# Side chain by side chain: a minibinder against a Senegalimassilia anaerobia endonuclease

The most distinctive residue at this site is an arginine, set between leucines and histidines on an exposed strand of the target, an endonuclease from Senegalimassilia anaerobia. All structures and binding effects described here were calculated, and none was measured.

Target sequence: MSNLEKRAVDATAAYLCSKGYDVLDMLDGNEAVKIVARDNDTDETVFVSVQLRQRASDAEPAQPQRAEYEAEACEWLADHGNLGKCRFDAVLLTVAGDGRALLRHHINCLGTF

Starting binder, 63 residues: SWAEEYKKEDEEDWAEMDKLVEKYGAEKLKKPGPFHIVFSKERKSPFGQPVVVVDLYFSPPSQ

Predicted structure:
């Protein structure tokens, strides 16, 4: 994972904490799930993807496929036990060359497929 | 399409950030640390799902 991608995941974790989530894990080797968090408002375990893109890019953002989310979430749950309700979110972080960025947090992103 | 609505919202959000930079100056909006929030808002996607949008700065080294 690139340094900028790692910083994007770190920024996402900090954003989630600022919104009242508890960050349970941060995953380095996954395709989709980069952060596992607890949404304390809904009592859900949230599997969060993070995608980094440049502001100047015209490429459409990619969302991880449901199968990737599910496989990686199941792997995490096998190691940590059943934690009740689960949710899948996507975070898209768009950066400019001057250090500015926009973070978009798509809550329950698989409900739109 | 989802991608088309995303591009439109992205352009509008960046325009809002550019206005804040113009109004206050980039140096006043920058803060030390791994990131900081400039503004935060919530909207619904075209499919009715919540989307939270946050303007932020990353801390250097890339800056």

That arginine is the target's Arg104. In the starting model, the binder's second strand paired with the target's backbone from Gly99 to Ile107, while its helix lay across the adjoining sheet, pointing Glu9 and Asp13 at Arg104. Each round made two binder substitutions in the best design so far, and they were carried forward only where noted.

## The paired strands and the helix above them

Round 1 checked Trp2Val and Val53Trp in silico, and they looked like a downgrade. Binder Trp2 had rested against the target's Pro61 and Gln63, while Val53 only grazed target Leu103 and Arg104. The variant could not be placed reliably, so lost aromatic surface and crowding on the strand both remained possible causes.

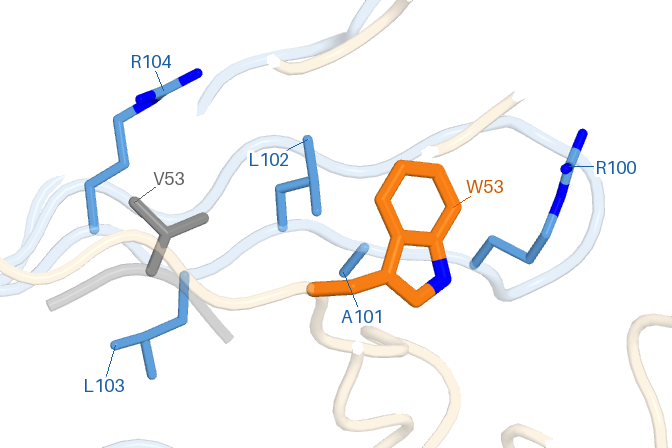
Val53Trp laid onto the earlier pose near target Leu102, Leu103 and Arg104, with the old side chain gray, the new one orange and target residues blue. Throughout, dashed lines are the polar contacts of just the one model drawn; the text counts only contacts that most of the models share.

With round 2's Val52Glu and Val54Leu, the complex was predicted to be about as stable as before. Glu52 traded contact with target Tyr15 for a salt bridge to target Lys19, which lost its hydrogen bond to binder Ser40. Leu54 kept Tyr15 and also reached target Leu103. Both backbone pairings survived, and the side-chain gains and losses may have cancelled.

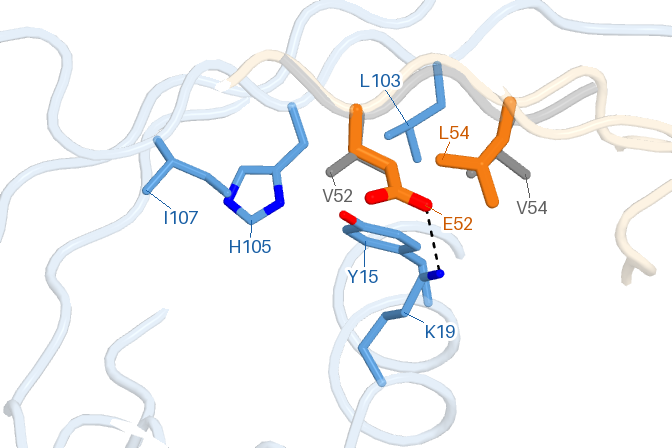
Val52Glu and Val54Leu beside target Tyr15, Lys19, Leu103 and His105.

Following Asp10Tyr and Asp13Lys in round 3, the target was expected to be bound less well. Binder Asp13 had formed a salt bridge with target Arg104, and Asp10 had sat loosely nearby. No dependable pose emerged, but removing two acids and adding a lysine plausibly suited this arginine-rich surface poorly.

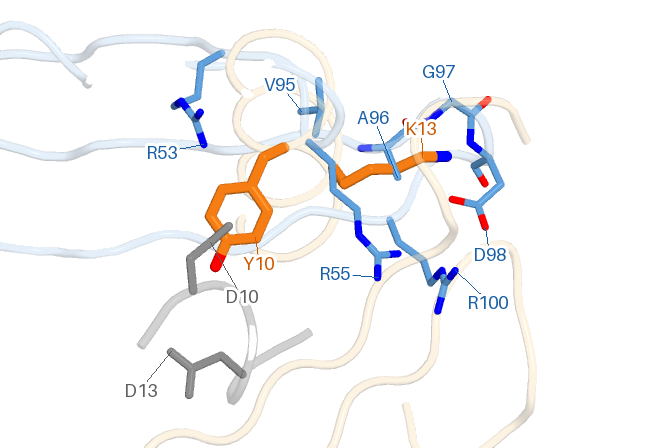
Asp10Tyr and Asp13Lys laid onto the earlier pose, with target Arg53, Arg55 and Arg100.

Round 4's change, Asp10Glu with Val52Ile, was computed to be neutral for binding. The longer Glu10 reached a salt bridge with target Arg53 and a hydrogen bond with target Thr94. Ile52 stayed paired with target His105 but lost Tyr15. The added polar contacts brought no net benefit, perhaps because exposed charges already interact well with water.

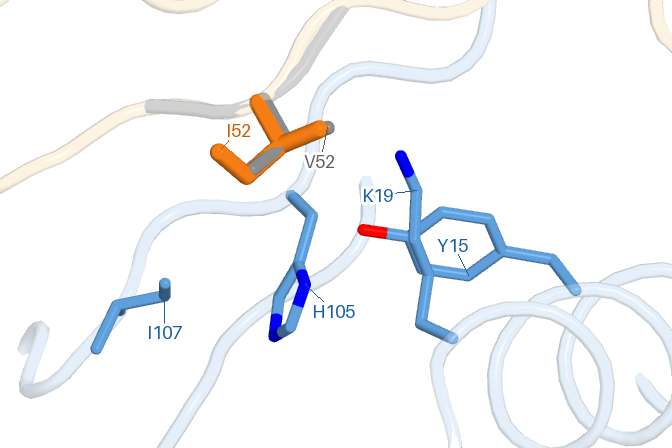
Val52Ile among target Tyr15, Lys19, His105 and Ile107.

Round 5 introduced Asp10Ser and Ile37Thr, and predicted binding was on par with the best design so far. Ser10 only brushed the target's Leu102 and Arg104, and Thr37 gave up a marginal contact with target Ser18. Neither original side chain had been closely engaged, which probably explained the tolerance.

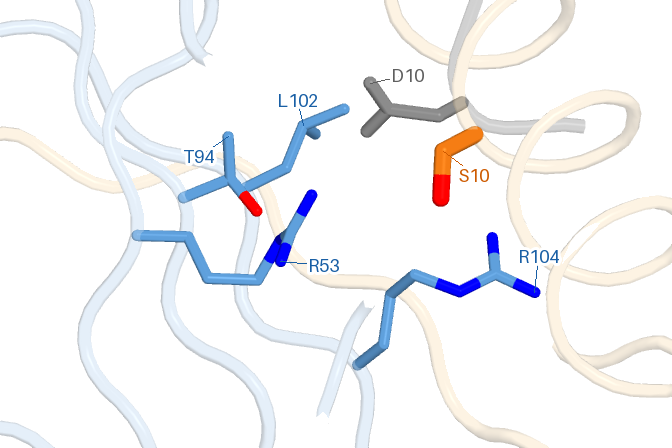
Asp10Ser near target Arg53, Thr94, Leu102 and Arg104.

## The hydrophobic groove and the Arg100 turn

Round 6 modelled Phe35Tyr and Phe58Arg, which came out as a downgrade. Binder Phe35 had covered the target's Ala11, Ala14 and Tyr15. Phe58 had occupied a groove between the target's helix and sheet, lined by Leu4, Arg7, Ala11, Leu93, Val95 and Ala101. The variant's position was uncertain, though a positive charge in that oily groove, beside Arg7, was the likelier problem.

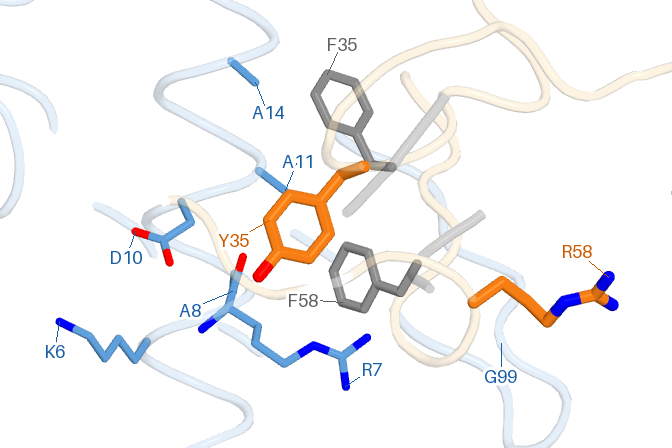
Phe58Arg and Phe35Tyr laid onto the earlier pose by target Arg7, Ala11, Ala14 and Gly99.

Once the binder acquired Lys30Tyr and Tyr57Ile in round 7, the complex was expected to be about equally stable. Lys30 had only skimmed target Asp98, and Tyr30 found no lasting partner. Ile57 loosened the contact that tyrosine had made with target Gly99 and Arg100, suggesting that a ring was dispensable there in this design.

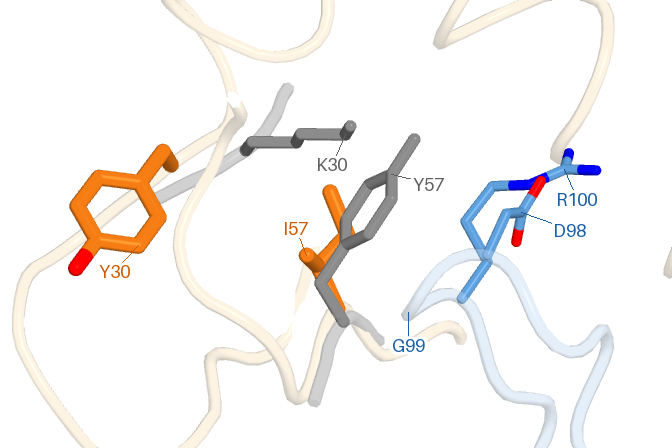
Tyr57Ile and Lys30Tyr near target Asp98, Gly99 and Arg100.

After round 8's Met17Trp and Phe58Leu, the target was predicted to be bound far better, and both were carried forward. Trp17 kept methionine's contact with target Arg100 and added a hydrogen bond to the backbone of target Ala101, something an indole NH can offer and methionine's side chain cannot. Leu58 retained its backbone bond to target Gly99 but lost phenylalanine's groove contacts. The contacts pointed toward Trp17, although neither substitution was tested alone.

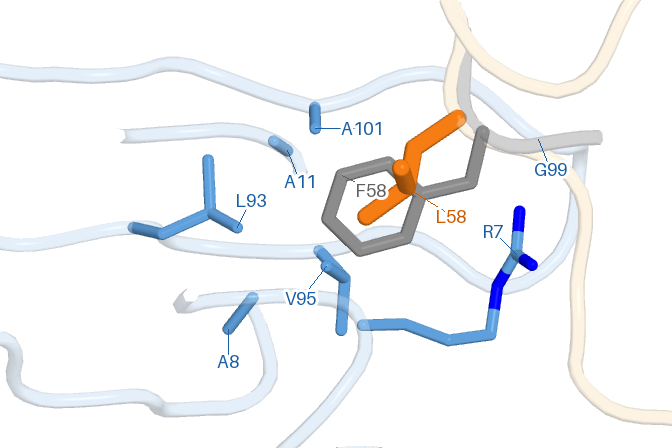
Phe58Leu beside target Arg7, Ala11, Leu93, Val95 and Ala101.

Round 9's change, Trp14Arg with Ser59Gly, hurt predicted binding severely. Binder Trp14 had spread across the target's Arg55, Thr94, Ala96, Arg100, Ala101 and Leu102. Arg14 hydrogen-bonded to Arg55's backbone but brought its charge close to both Arg53 and Arg55 of the target. Gly59 lost a backbone hydrogen bond to target Arg7. Replacing a broad ring with a repelled charge probably did most of the damage.

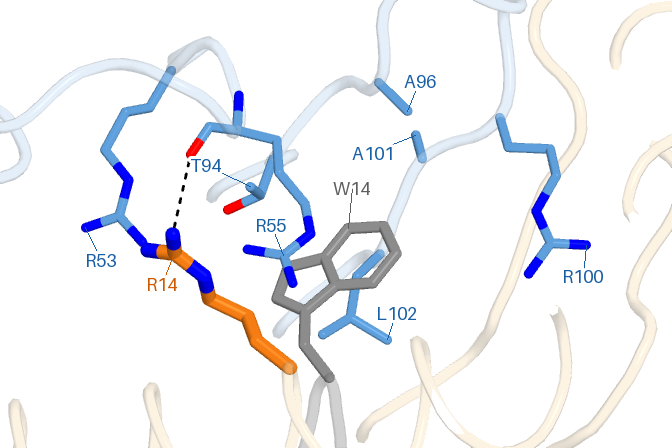
Trp14Arg among target Arg53, Arg55, Thr94, Ala96, Arg100 and Leu102.

Round 10 brought Val51Leu and Tyr57Arg, and the modelled binder was far looser than the best design so far. The pose shifted, with Leu51 meeting target Leu102 where valine had met His106. Arg57 kept target Gly99 but lost Arg100, and binder Trp14 lost Arg100 and Ala101. Repulsion between the arginines may have contributed, but the movement made blame hard to assign.

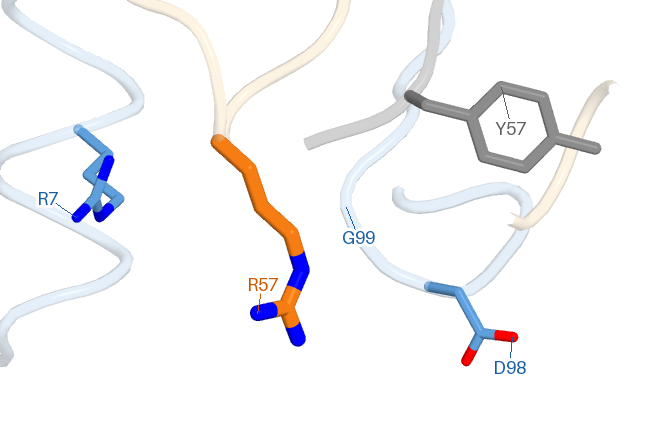
Tyr57Arg near target Arg7, Asp98 and Gly99, with the old binder laid onto the new pose.

## The binder's tail and the target's first helix

Round 11 screened Asp55Tyr and Pro61Trp computationally; they looked like an upgrade and were carried forward. Binder Pro61 had hardly reached the target, whereas Trp61 settled against its Leu4, Arg7, Ala8, Leu52 and Val95. Tyr55 turned a glancing contact with target Leu102 into a close one, and binder Leu58 now met target Ala11 and Ala101. Both new rings covered largely nonpolar surface, a plausible source of the gain.

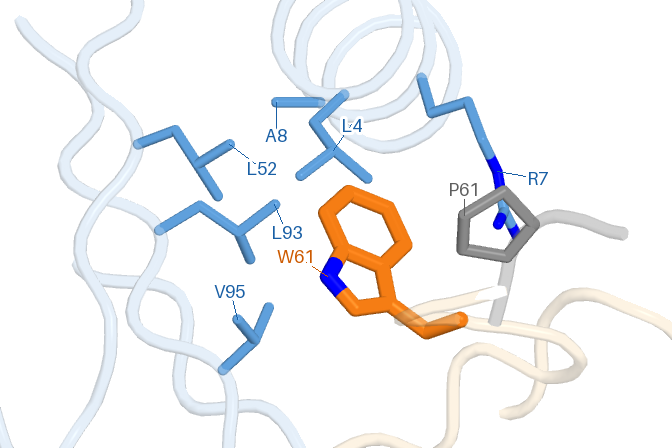
Pro61Trp with target Leu4, Arg7, Ala8, Leu52 and Val95, the old binder laid onto the new pose.

With Phe35Glu and Gln49Ile in round 12, the complex was computed to be less stable. Glu35 touched target Ala11 and Ala14 but lost phenylalanine's contact with Tyr15. Ile49 gave up a hydrogen bond to target Asn108 and made only faint contacts. A carboxylate against alanines is costly to strip of water, which made Glu35 a reasonable suspect.

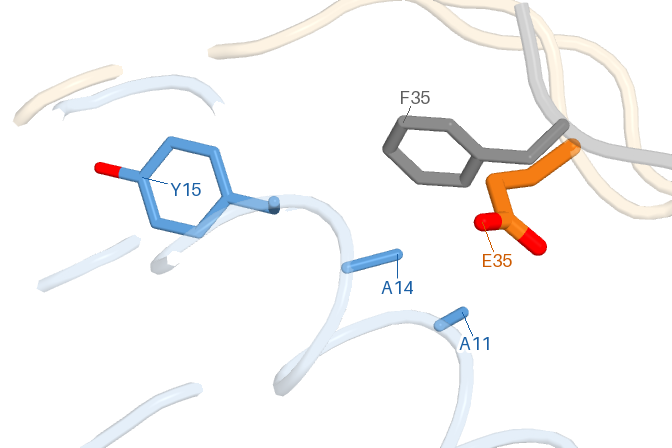
Phe35Glu facing target Ala11, Ala14 and Tyr15.

Following round 13's Trp2Gln and Leu56Phe, the target was expected to be held far more weakly. Binder Trp2 had by then been lying against the target's Gln63, Pro64, Leu92 and His106, and Gln2 held none of them. Phe56 kept leucine's contacts and added target Ala11 and Leu93. As in round 1, a setback accompanied the loss of Trp2, although crowding by Phe56 could not be excluded.

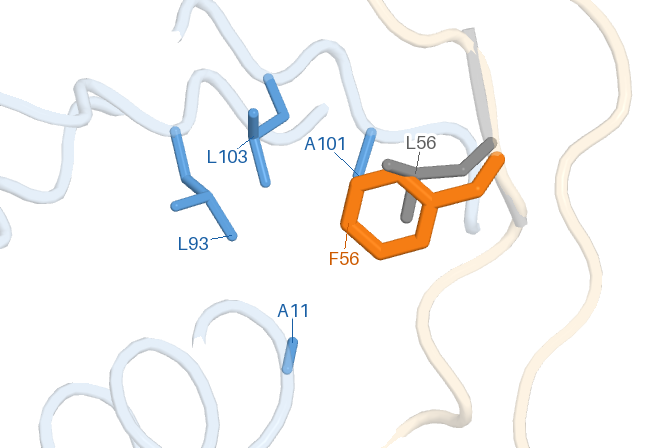
Leu56Phe among target Ala11, Leu93, Ala101 and Leu103.

Round 14's change, Tyr55Phe with Trp61Pro, weakened binding in the prediction. Phe55 still leaned on target Leu102, but the restored proline only grazed target Asn3, abandoning the patch around Leu4 and Val95. This suggested that Trp61 supplied much of round 11's gain, though the tyrosine hydroxyl disappeared at the same time.

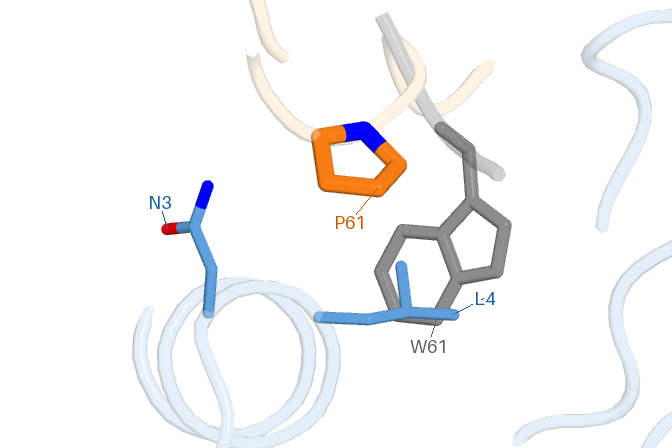
Trp61Pro near target Asn3 and Leu4, with the old binder laid onto the new pose.

## Around Arg104 and the target's C-terminal end

Round 15 made Asp13Leu and Tyr57Thr, and the binder was predicted to be looser than the best design so far. Leu13 lay against target Leu102 and Arg104 but could not replace aspartate's salt bridge. Thr57 lost target Arg100 and scarcely reached Gly99. Since isoleucine had been tolerated at 57, and round 3 had also removed Asp13, the missing acid seemed the likelier cause.

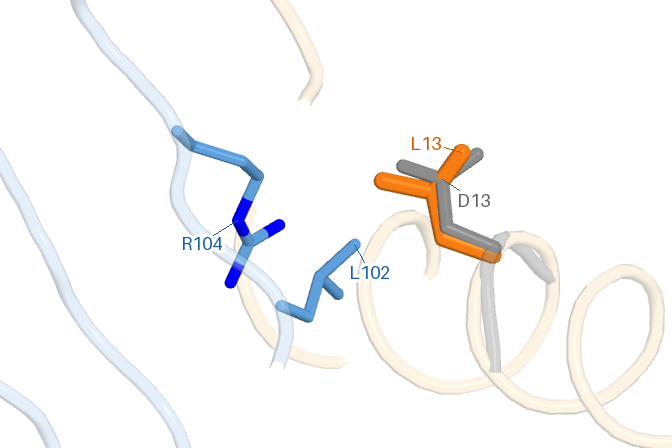
Asp13Leu beside target Leu102 and Arg104.

Round 16 tried Val51Pro and Val52Ser in silico, and they registered as a major downgrade. Pro51 still touched target His106, and Ser52 still paired with target His105, but neighbouring binder Pro50 lost both its backbone bond and its packing with target Ile107. Proline lacks a backbone NH and serine favors strands less than valine does, so the end of the pairing probably frayed.

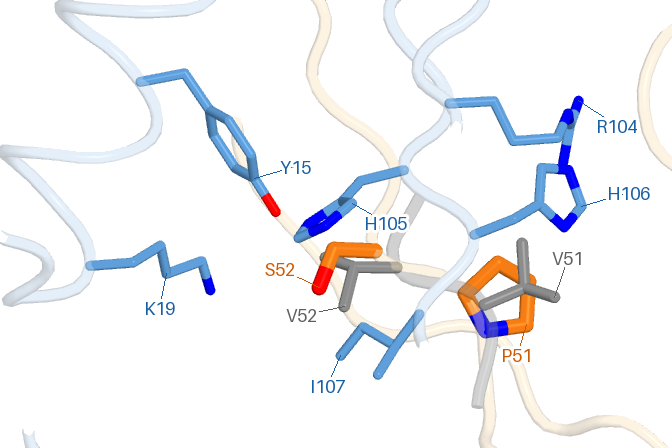
Val52Ser and Val51Pro along target Arg104, His105, His106 and Ile107.

Given Trp14Tyr and Phe47Leu in round 17, the modelled complex was less stable. Tyr14 kept much of tryptophan's footprint and hydrogen-bonded to the backbone of target Thr94, but lost Ala101, while binder Asp18 lost its salt bridge to target Arg55. Leu47 reached target Thr112, where phenylalanine had lacked a stable contact. The smaller ring at 14 seemed an incomplete replacement.

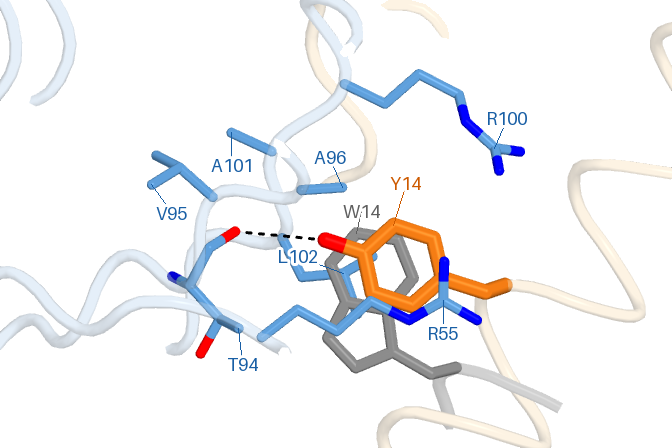
Trp14Tyr among target Arg55, Thr94, Ala96, Arg100, Ala101 and Leu102.

After Glu9Phe and Gln49Ile in round 18, the target was predicted to be bound better, and both were kept. Phe9 gave up glutamate's salt bridge and hydrogen bond to target Arg104, which still had binder Asp10 and Asp13 as partners. Ile49 exchanged its hydrogen bond to target Asn108 for packing against His106 and Cys109, and binder Trp2 and Tyr6 gained target Phe113. That nonpolar packing may have outweighed the polar losses. Gln49Ile had also featured in round 12's setback, so its own contribution stayed uncertain.

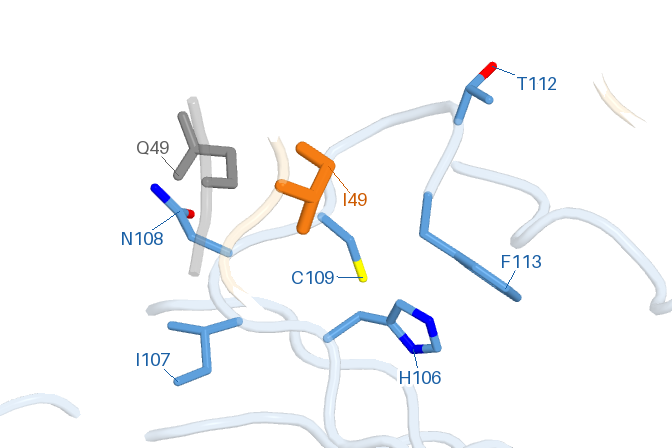
Gln49Ile near target His106, Asn108, Cys109 and Phe113.

## The interface as a whole

The best design overall came from round 18 and carried Glu9Phe, Met17Trp, Gln49Ile, Asp55Tyr, Phe58Leu and Pro61Trp. It was predicted to bind far better than the start, with a confidently modelled interface.

Final sequence: SWAEEYKKFDEEDWAEWDKLVEKYGAEKLKKPGPFHIVFSKERKSPFGIPVVVVYLYLSPWSQ

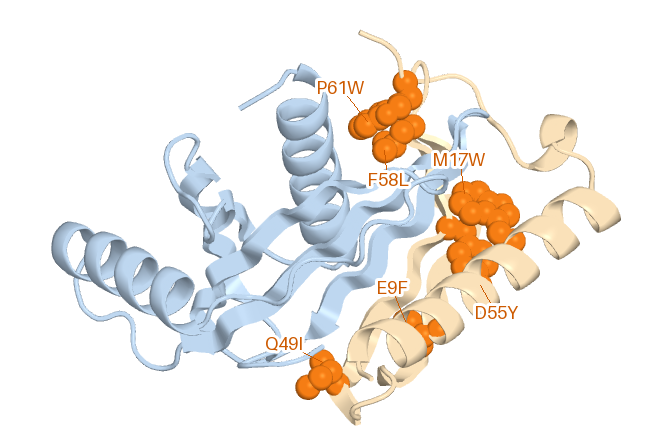
The final complex, with the target pale blue, the binder pale orange and side chains that differ from the start as orange spheres.

The predictions favored an unbroken strand pairing, running from binder Pro50 to Leu58 against target Ile107 to Gly99, with large nonpolar side chains around it. Tryptophan suited binder position 14 over target Ala96 and Leu102, position 17 beside Arg100, position 61 against Leu4 and Val95, and position 2 near Gln63 and Phe113. The favored designs also kept Phe35 against target Tyr15, valine at 51, and leucines at 56 and 58.

Acids fitted where they met the target's arginines, with binder Asp13 at Arg104 and Asp18 at Arg55 and Arg100. Extra salt bridges alone promised little, and positions 10, 30 and 37 accepted some variation.

Because substitutions came in pairs, the warnings are inferences. The predictions argued against positive charge at binder positions 13, 14, 57 and 58, an acid at 35, strand-weakening residues at 51 and 52, and anything smaller than tryptophan at 2, 14 or 61.